Q: The target is the bacterial addiction module toxin RelE: MLASLSLICYNSSTVWQIEFYRDKNGREPLTAFLNGFPFKTRARVVKLIDLLAAYGVLLKEPYTRQIKGKIRELRIKDNLGQVRVLYFTFTGRRIVLLHGFLKKTDKTPGREIALAEKRMKDFIERYGGKS

The starting nanobody is: QVQLQESGGGLVQAGGSLRLSCAASEHTLDILALGWFRQAPGKEREFVAAIWRFSGFTYYADSVKGRFTISRDNAKRTQYLQMSSLKPEDTAVYYCAASRDMDKLLRASDYDYWGQGTQVTVSS

Modelled complex:
């Protein structure tokens, strides 16, 4: 998987722009979440984010899953648990990373989805007037 | 074959700012991360900062967090280190580096390509 993904990922210019959601205070909740992990865990998550940047909407199961409406989930296995990153795709080949959490069950808890939806709405309100 | 060249080093007073640039001679398909290291006289080369090439996510040594910012421009094959609130202990030769690895970025041995270095001197 790694060798295959590396070959495909690095043959393309970055086509999809990764954006980290920022709240009204300029804070990036996902960055804060990831900064709480050891480097090795962070690197595993970032590897999948870079894969998402390369493939965008073409990145499917088992790496991503639709959760609700536009909200999708990036799925990372790690020694610390099942790391999840909720995101959506936006116009102009943009991927907006909304929320990260550790998952204890197979089902994404409703409160995590609700938070991601709130952040997506906030993002769209601040940037959604552009085509 | 990849050649890295630093620029922007120099002499600066404590509290000042400096921006280092690092240009690559060519784009290789397998470079996944970019980094900066520094070496003070008589010391080992130490990690400063790294950036994952595609996502732009960053990681910093504790000694520079909040003062230094790494960035990159993939189209220009260039990475940058913006240094602010400089201290005399930041005095070192700064090296840019590039890695074909995403999982190991904290040691000099994790990097495949290196620049020649640029001197940064911070006067008290």
């Amino acid at each position: 998987m790694l060798a295959s993904l590396s070959l495909i990922c690095y043959n393309s210019s970055t086509v999809w722009q990764i954006e980290f959601y920022r709240d009204k205070n300029g804070r990036e909740p996902l960055t804060a979440f990831l900064n709480g992990f050891p480097f090795k865990t962070r690197a595993r998550v970032v590897k999948l984010i870079d894969l998402l940047a390369a493939y965008g909407v073409l990145l499917k199961e088992p790496y991503t899953r639709q959760i609700k409406g536009k909200i999708r989930e990036l799925r990372i296995k790690d020694n610390l648990g099942q790391v999840r990153v909720l995101y959506f795709t936006f116009t102009g080949r943009r991927i907006v990373l909304l929320h990260g959490f550790l998952k204890k069950t197979d089902k994404t808890p409703g409160r995590e989805i609700a938070l991601a939806e709130k952040r997506m709405k906030d993002f769209i309100e601040r940037y959604g007037g552009k085509s | 074959q990849v050649q890295l060249q630093e620029s922007g080093g120099g002499l600066v007073q404590a509290g000042g700012s400096l921006r280092l640039s690092c240009a690559a001679s060519e784009h290789t398909l397998d470079i996944l991360a970019l980094g900066w290291f520094r070496q003070a006289p008589g010391k080992e080369r130490e990690f400063v900062a790294a950036i994952w090439r595609f996502s732009g996510f960053t990681y910093y040594a504790d000694s520079v967090k909040g003062r230094f910012t790494i960035s990159r421009d993939n189209a220009k094959r260039t990475q940058y280190l913006q240094m602010s609130s400089l201290k005399p202990e930041d005095t070192a030769v700064y090296y840019c580096a590039a890695s074909r690895d995403m999982d190991k970025l904290l040691r000099a041995s994790d990097y495949d390509y290196w620049g020649q270095g640029t001197q940064v001197t911070v006067s008290s």

A: Every structure here is computed, and each verdict on binding comes from scoring a predicted interface, not from a measurement.

Q: With residues numbered sequentially along each chain, what does W52E in the nanobody's CDR2 do?

A: Trp52 has no dependable contacts, since the starting design cannot be placed reliably. The swap gives a poorer predicted binder. Its placement is also uncertain, so contacts offer no explanation, and the starting design remains the template for the next round.

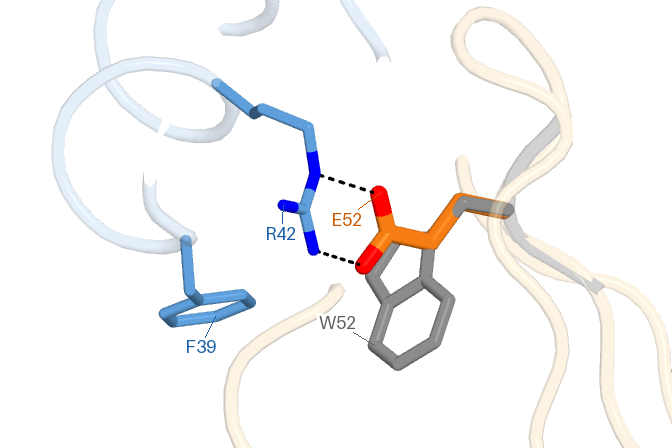
W52E is overlaid near target Phe39 and Arg42, with the old side chain gray, the new one orange and target residues blue. Dashes in these pictures mark polar contacts in a single prediction; a bond that most other predictions lack is treated as absent in the text.

Q: What about F54L, in the same loop?

A: Phe54 likewise has no trustworthy contacts. Predicted affinity increases greatly, and this becomes the template. The complex now has a credible pose, with Leu54 against the target's Cys9, Asp50 and Ala53. A smaller, branched hydrophobic side chain probably fits there more easily than a rigid ring.

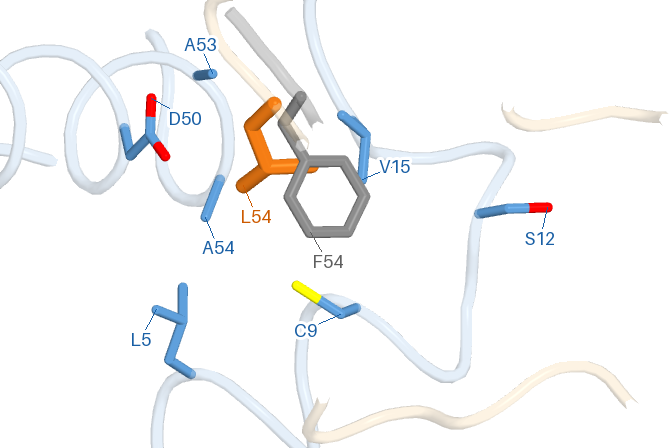
F54L is shown with target Cys9, Asp50 and Ala53.

Q: L32N replaces a CDR1 leucine that rests on target Leu5. How does it fare?

A: The modelled interaction gets stronger, and the swap is kept. Asn32 only grazes target Leu5, Ser6 and Asp50, but binder Arg53 now meets target Cys9, and binder Phe57 reaches target Arg42. The benefit may come indirectly, from CDR2 settling in.

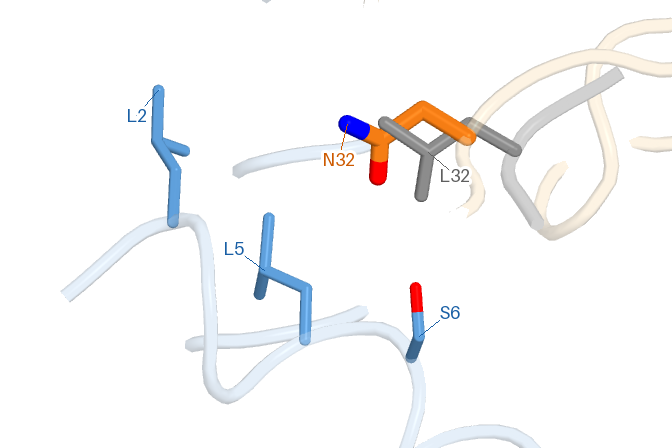
L32N is shown with target Leu2, Leu5 and Ser6.

Q: In CDR3, Leu105 leans on target Phe39. What happens with L105D?

A: This is a much poorer predicted binder. Asp105 leaves Phe39 and merely brushes target Lys40 and Lys47, while binder Arg53 and Phe57 lose target Cys9 and Thr31, respectively. Nearby positive charges apparently cannot compensate for the lost hydrophobic contact.

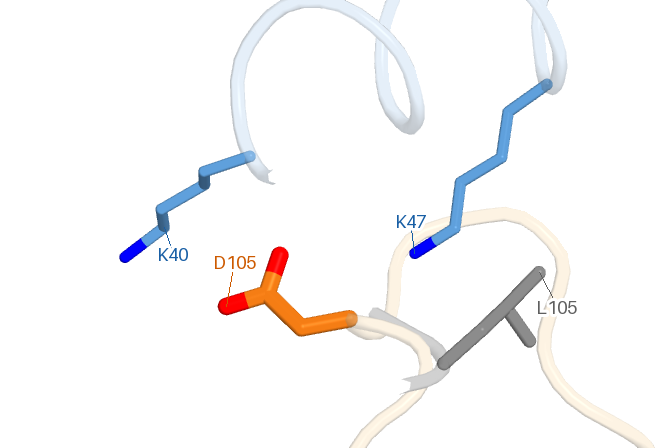
L105D is overlaid near target Lys40 and Lys47.

Q: Binder Ser55 touches target Ile18 and hydrogen bonds to Asp50 through both backbone and side chain. And with S55A?

A: Predicted affinity decreases sharply. Ala55 lies against target Val46 and Ile49, without the bonds to Asp50. Binder Phe57 gains target Ile49 but loses Thr31 and Arg42, and binder Arg53 loses target Cys9. The serine hydroxyl likely holds the loop in register.

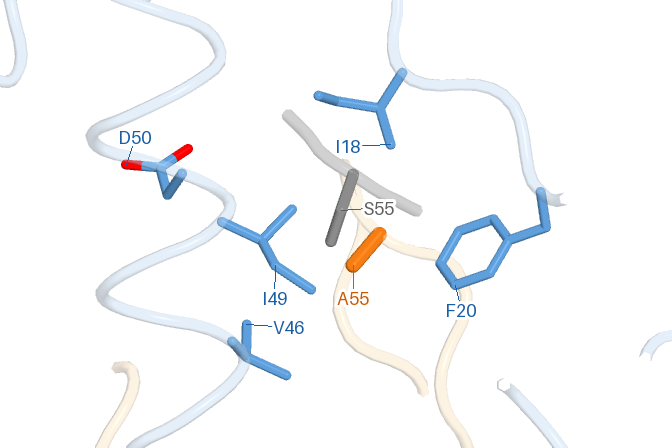
S55A is shown with target Ile18, Val46, Ile49 and Asp50.

Q: Binder Leu54 now contacts target Cys9 and Asp50, with a backbone hydrogen bond to the latter. What does L54F do?

A: The modelled interaction gets much weaker. The pose shifts, and Phe54 meets target Asn11, Val15 and Asp50 without that bond. As in the earlier comparison, the spot seems to suit leucine's shape better.

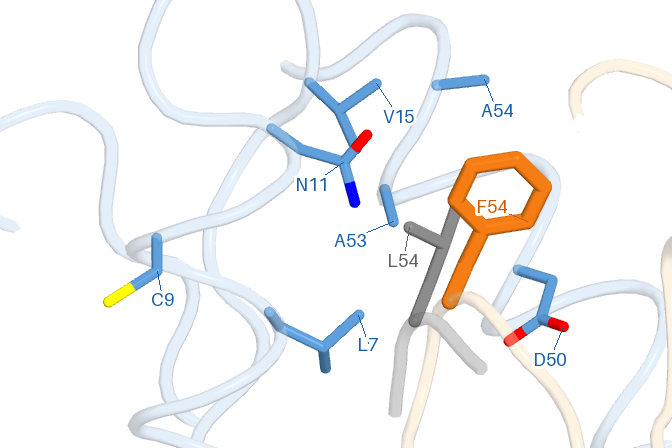
L54F is shown with target Cys9, Asn11, Val15 and Asp50.

Q: Y59F removes the hydroxyl from a CDR2 tyrosine lying against target Phe39 and Arg42. Does that matter?

A: Predicted affinity decreases. Phe59 keeps both neighbours, although binder Arg53 loses target Cys9. The local contacts do not explain the drop.

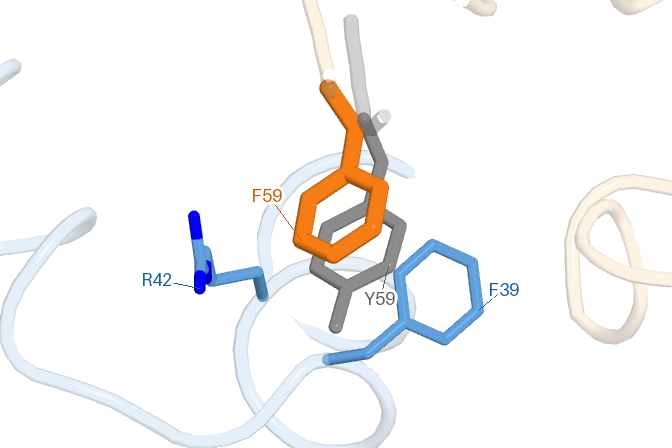
Y59F is shown with target Phe39 and Arg42.

Q: Binder Phe57 sits among target Phe20, Thr31, Leu34, Arg42 and Val46. How does F57N turn out?

A: It makes a far poorer predicted binder, with no reliable placement. A small polar amide probably cannot fill this largely hydrophobic pocket as the ring does.

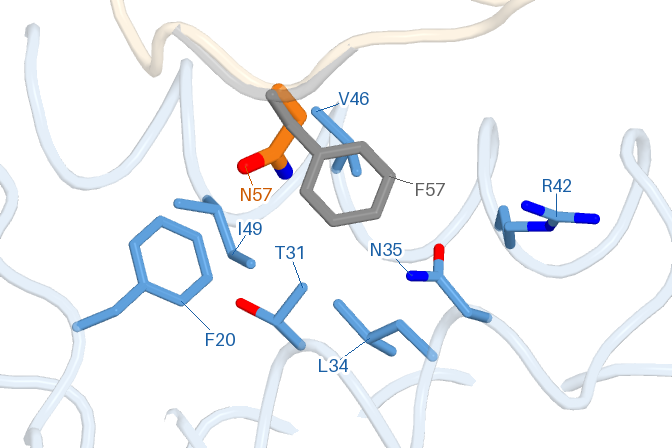
F57N is overlaid near target Phe20, Thr31, Leu34, Arg42 and Val46.

Q: What about M102E, where the CDR3 methionine touches target Leu5, Lys47 and Asp50?

A: The modelled interaction gets weaker. Glu102 stays against Lys47 but brings its negative charge close to Asp50, and binder Lys65 approaches the like-charged target Arg42. Binder Ser55 loses its side-chain bond to Asp50, and binder Arg53 loses target Cys9. Repulsion plausibly unsettles the region.

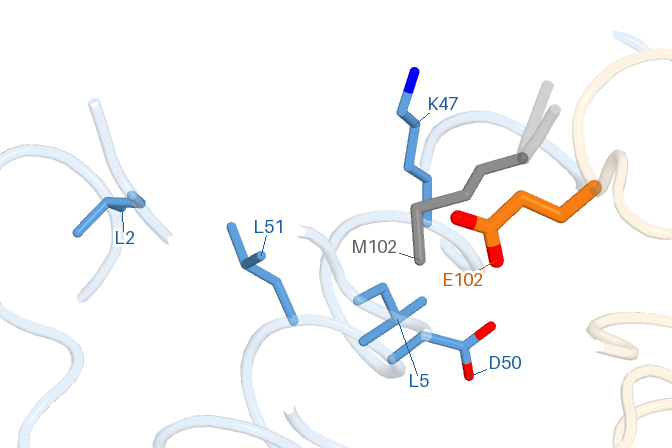
M102E is shown with target Leu5, Lys47 and Asp50.

Q: Back at binder Tyr59, against target Phe39 and Arg42, what does Y59I give?

A: Predicted affinity is essentially unchanged, and the template stays. Ile59 keeps Phe39, while both it and binder Phe57 lose Arg42. Neither ring nor hydroxyl seems essential here, though why isoleucine outdoes phenylalanine is unclear.

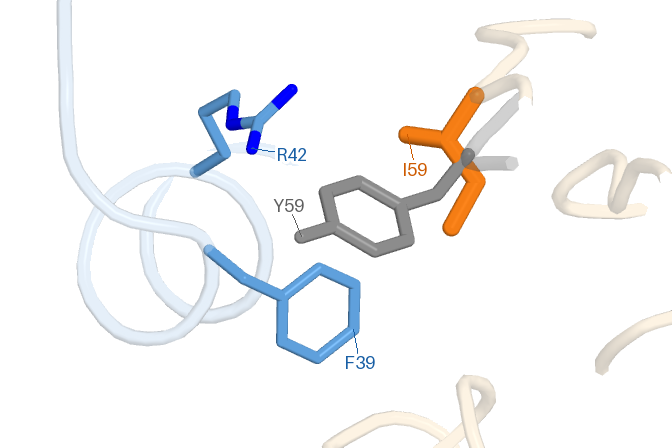
Y59I is shown with target Phe39 and Arg42.

Q: And Y59R, replacing the same tyrosine?

A: The modelled interaction gets far weaker, and the pose becomes uncertain. Arginine would put a positive charge near target Arg42 and Lys40, which may be the cause.

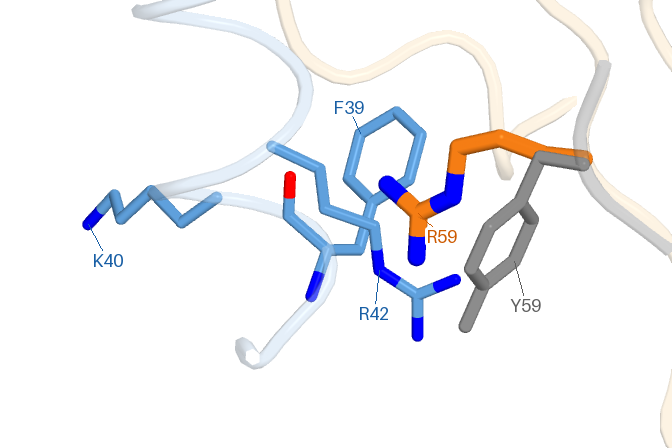
Y59R is overlaid near target Phe39, Lys40 and Arg42.

Q: L105Y offers target Phe39 an aromatic partner in place of leucine. What follows?

A: A large decrease in predicted affinity follows. No dependable pose emerges, perhaps because tyrosine is too bulky for the space leucine occupies.

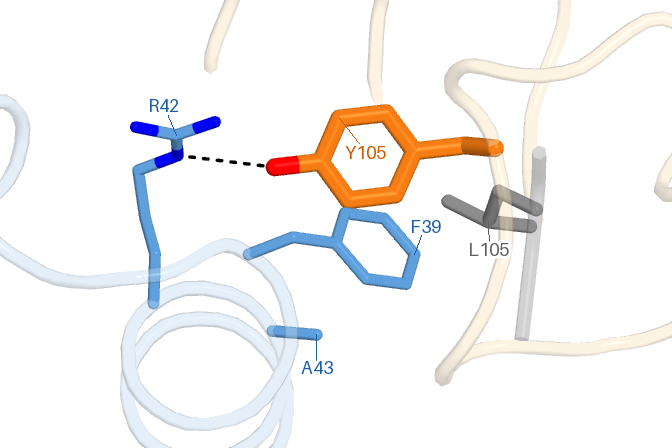
L105Y is shown with target Phe39, Arg42 and Ala43.

Q: Arg107 in CDR3 makes no lasting contact with the target. What does R107K do?

A: It yields a better predicted binder, which becomes the template. Lys107 has no lasting contact either, but binder Leu54 gains target Val15. Any effect is presumably indirect, and the contacts do not reveal how it arises.

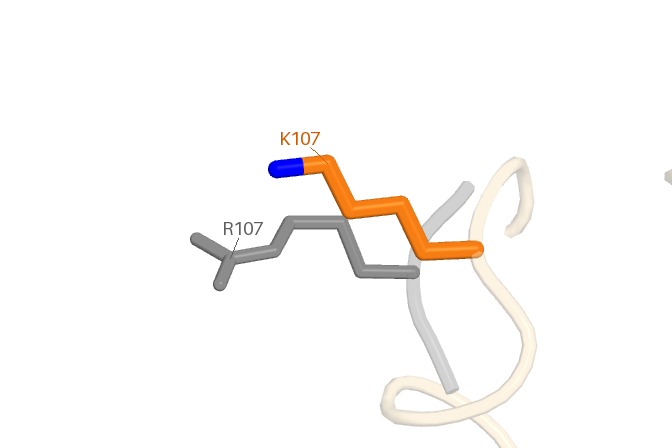
R107K is shown with no target residue close enough to draw.

Q: Binder Leu106 also rests on target Phe39. How about L106F?

A: Predicted affinity decreases steeply, and the nanobody can no longer be placed with confidence. The larger, stiffer ring may crowd Phe39.

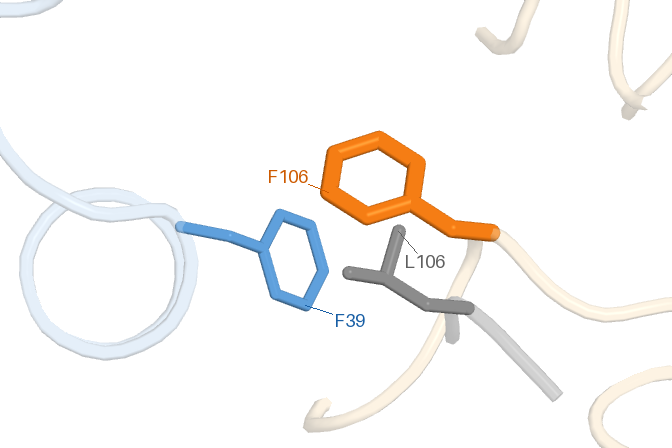
L106F is shown with target Phe39.

Q: L105V shortens the neighbouring leucine on target Phe39. What is the result?

A: The result is a much poorer predicted binder, without a settled pose. Valine may not reach far enough. Together with aspartate and tyrosine, it suggests that this position needs leucine's size and shape as well as its hydrophobicity.

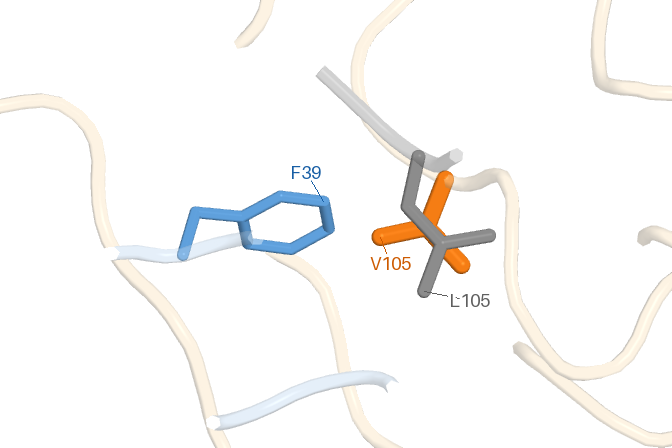
L105V is shown with target Phe39.

Q: S55A+F57T changes both the serine bonded to target Asp50 and the ring in the pocket by target Phe20. How does the pair do?

A: The modelled interaction gets much weaker, leaving no trustworthy pose. S55A is already costly alone, so threonine's share cannot be separated, although it would probably underfill the pocket.

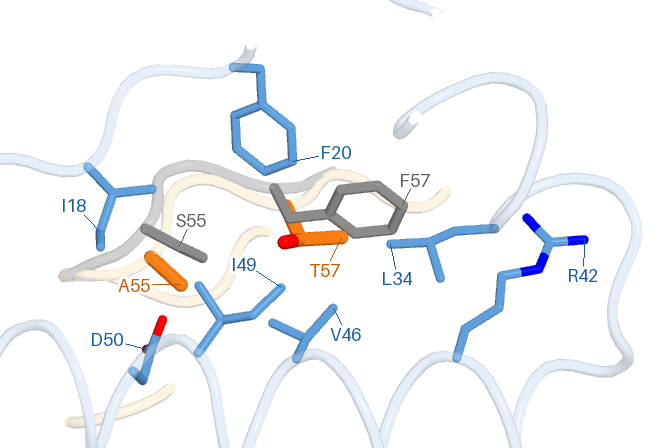
S55A+F57T is overlaid near target Ile18, Phe20, Leu34, Val46 and Asp50.

Q: What about S55D+Y59H, altering that serine and the tyrosine against target Phe39 and Arg42?

A: Predicted affinity decreases greatly, and the placement is again unreliable. Asp55 could repel target Asp50 where serine donates a hydrogen bond, but neither swap is tested alone, so the cause stays open.

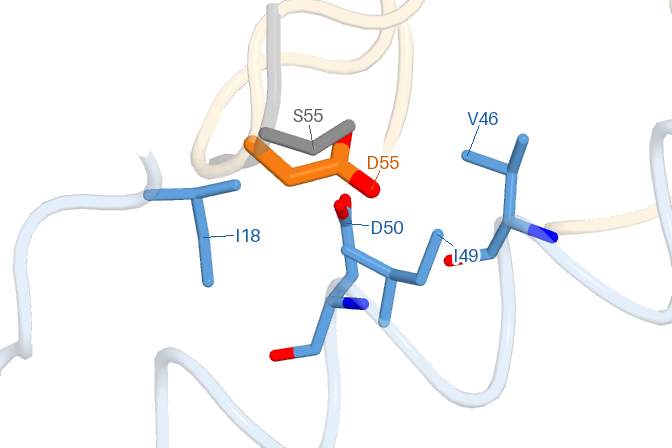
S55D is overlaid near target Ile18, Val46, Ile49 and Asp50.

Q: L34G+D112N changes binder Leu34 in CDR1 and Asp112 in CDR3, neither in lasting contact with the target. What happens?

A: The modelled interaction gets stronger, and both swaps are kept. The new residues have no lasting contacts either, but binder Trp52 now touches target Asp50. A subtle change in loop posture is possible, though neither swap can be credited individually.

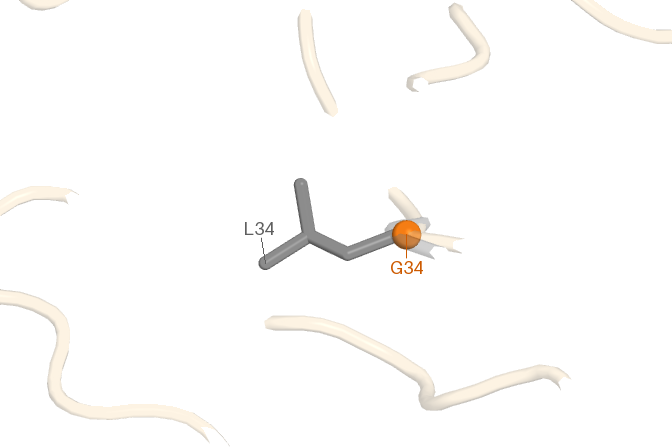
L34G is shown with no target residue close enough to draw.

Q: Which design comes out best overall?

A: The one carrying L32N+L34G+F54L+R107K+D112N is a far better predicted binder than the start, with a confidently modelled interface. Its sequence is: QVQLQESGGGLVQAGGSLRLSCAASEHTLDINAGGWFRQAPGKEREFVAAIWRLSGFTYYADSVKGRFTISRDNAKRTQYLQMSSLKPEDTAVYYCAASRDMDKLLKASDYNYWGQGTQVTVSS

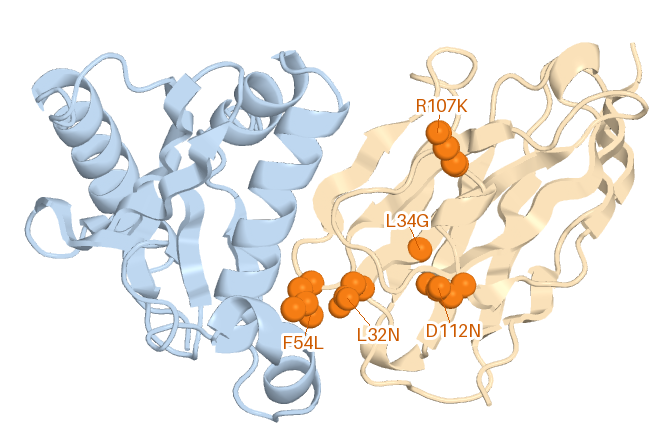
The final complex shows the target in pale blue, the binder in pale orange and the side chains that differ from the start as orange spheres.

Q: What does this target want from a binder?

A: The predictions favor close hydrophobic fit along a mostly helical face, anchored by polar bonds. In CDR2, binder Trp52 lies across target Phe39, Ala43, Val46 and Asp50, while binder Phe57 fills the pocket of target Phe20, Thr31, Leu34 and Val46. Leucine suits position 54, beside target Val15, Ala53 and Ala54. Its backbone bonds to target Asp50, as do the backbone and hydroxyl of binder Ser55. Position 59 accepts tyrosine or isoleucine against target Phe39.

In CDR3, the predictions favor leucines at 105 and 106, also against target Phe39, and uncharged Met102 against target Lys47 and Leu51. Binder Asp103 forms a salt bridge with Lys47, though no swap tests it.

They disfavor negative charge near target Asp50, positive charge near target Arg42, phenylalanine at 54 or 59, small polar residues at 57, loss of the serine at 55, and resizing either CDR3 leucine. Positions with little or no contact are worth varying, since several gains in predicted affinity arise there.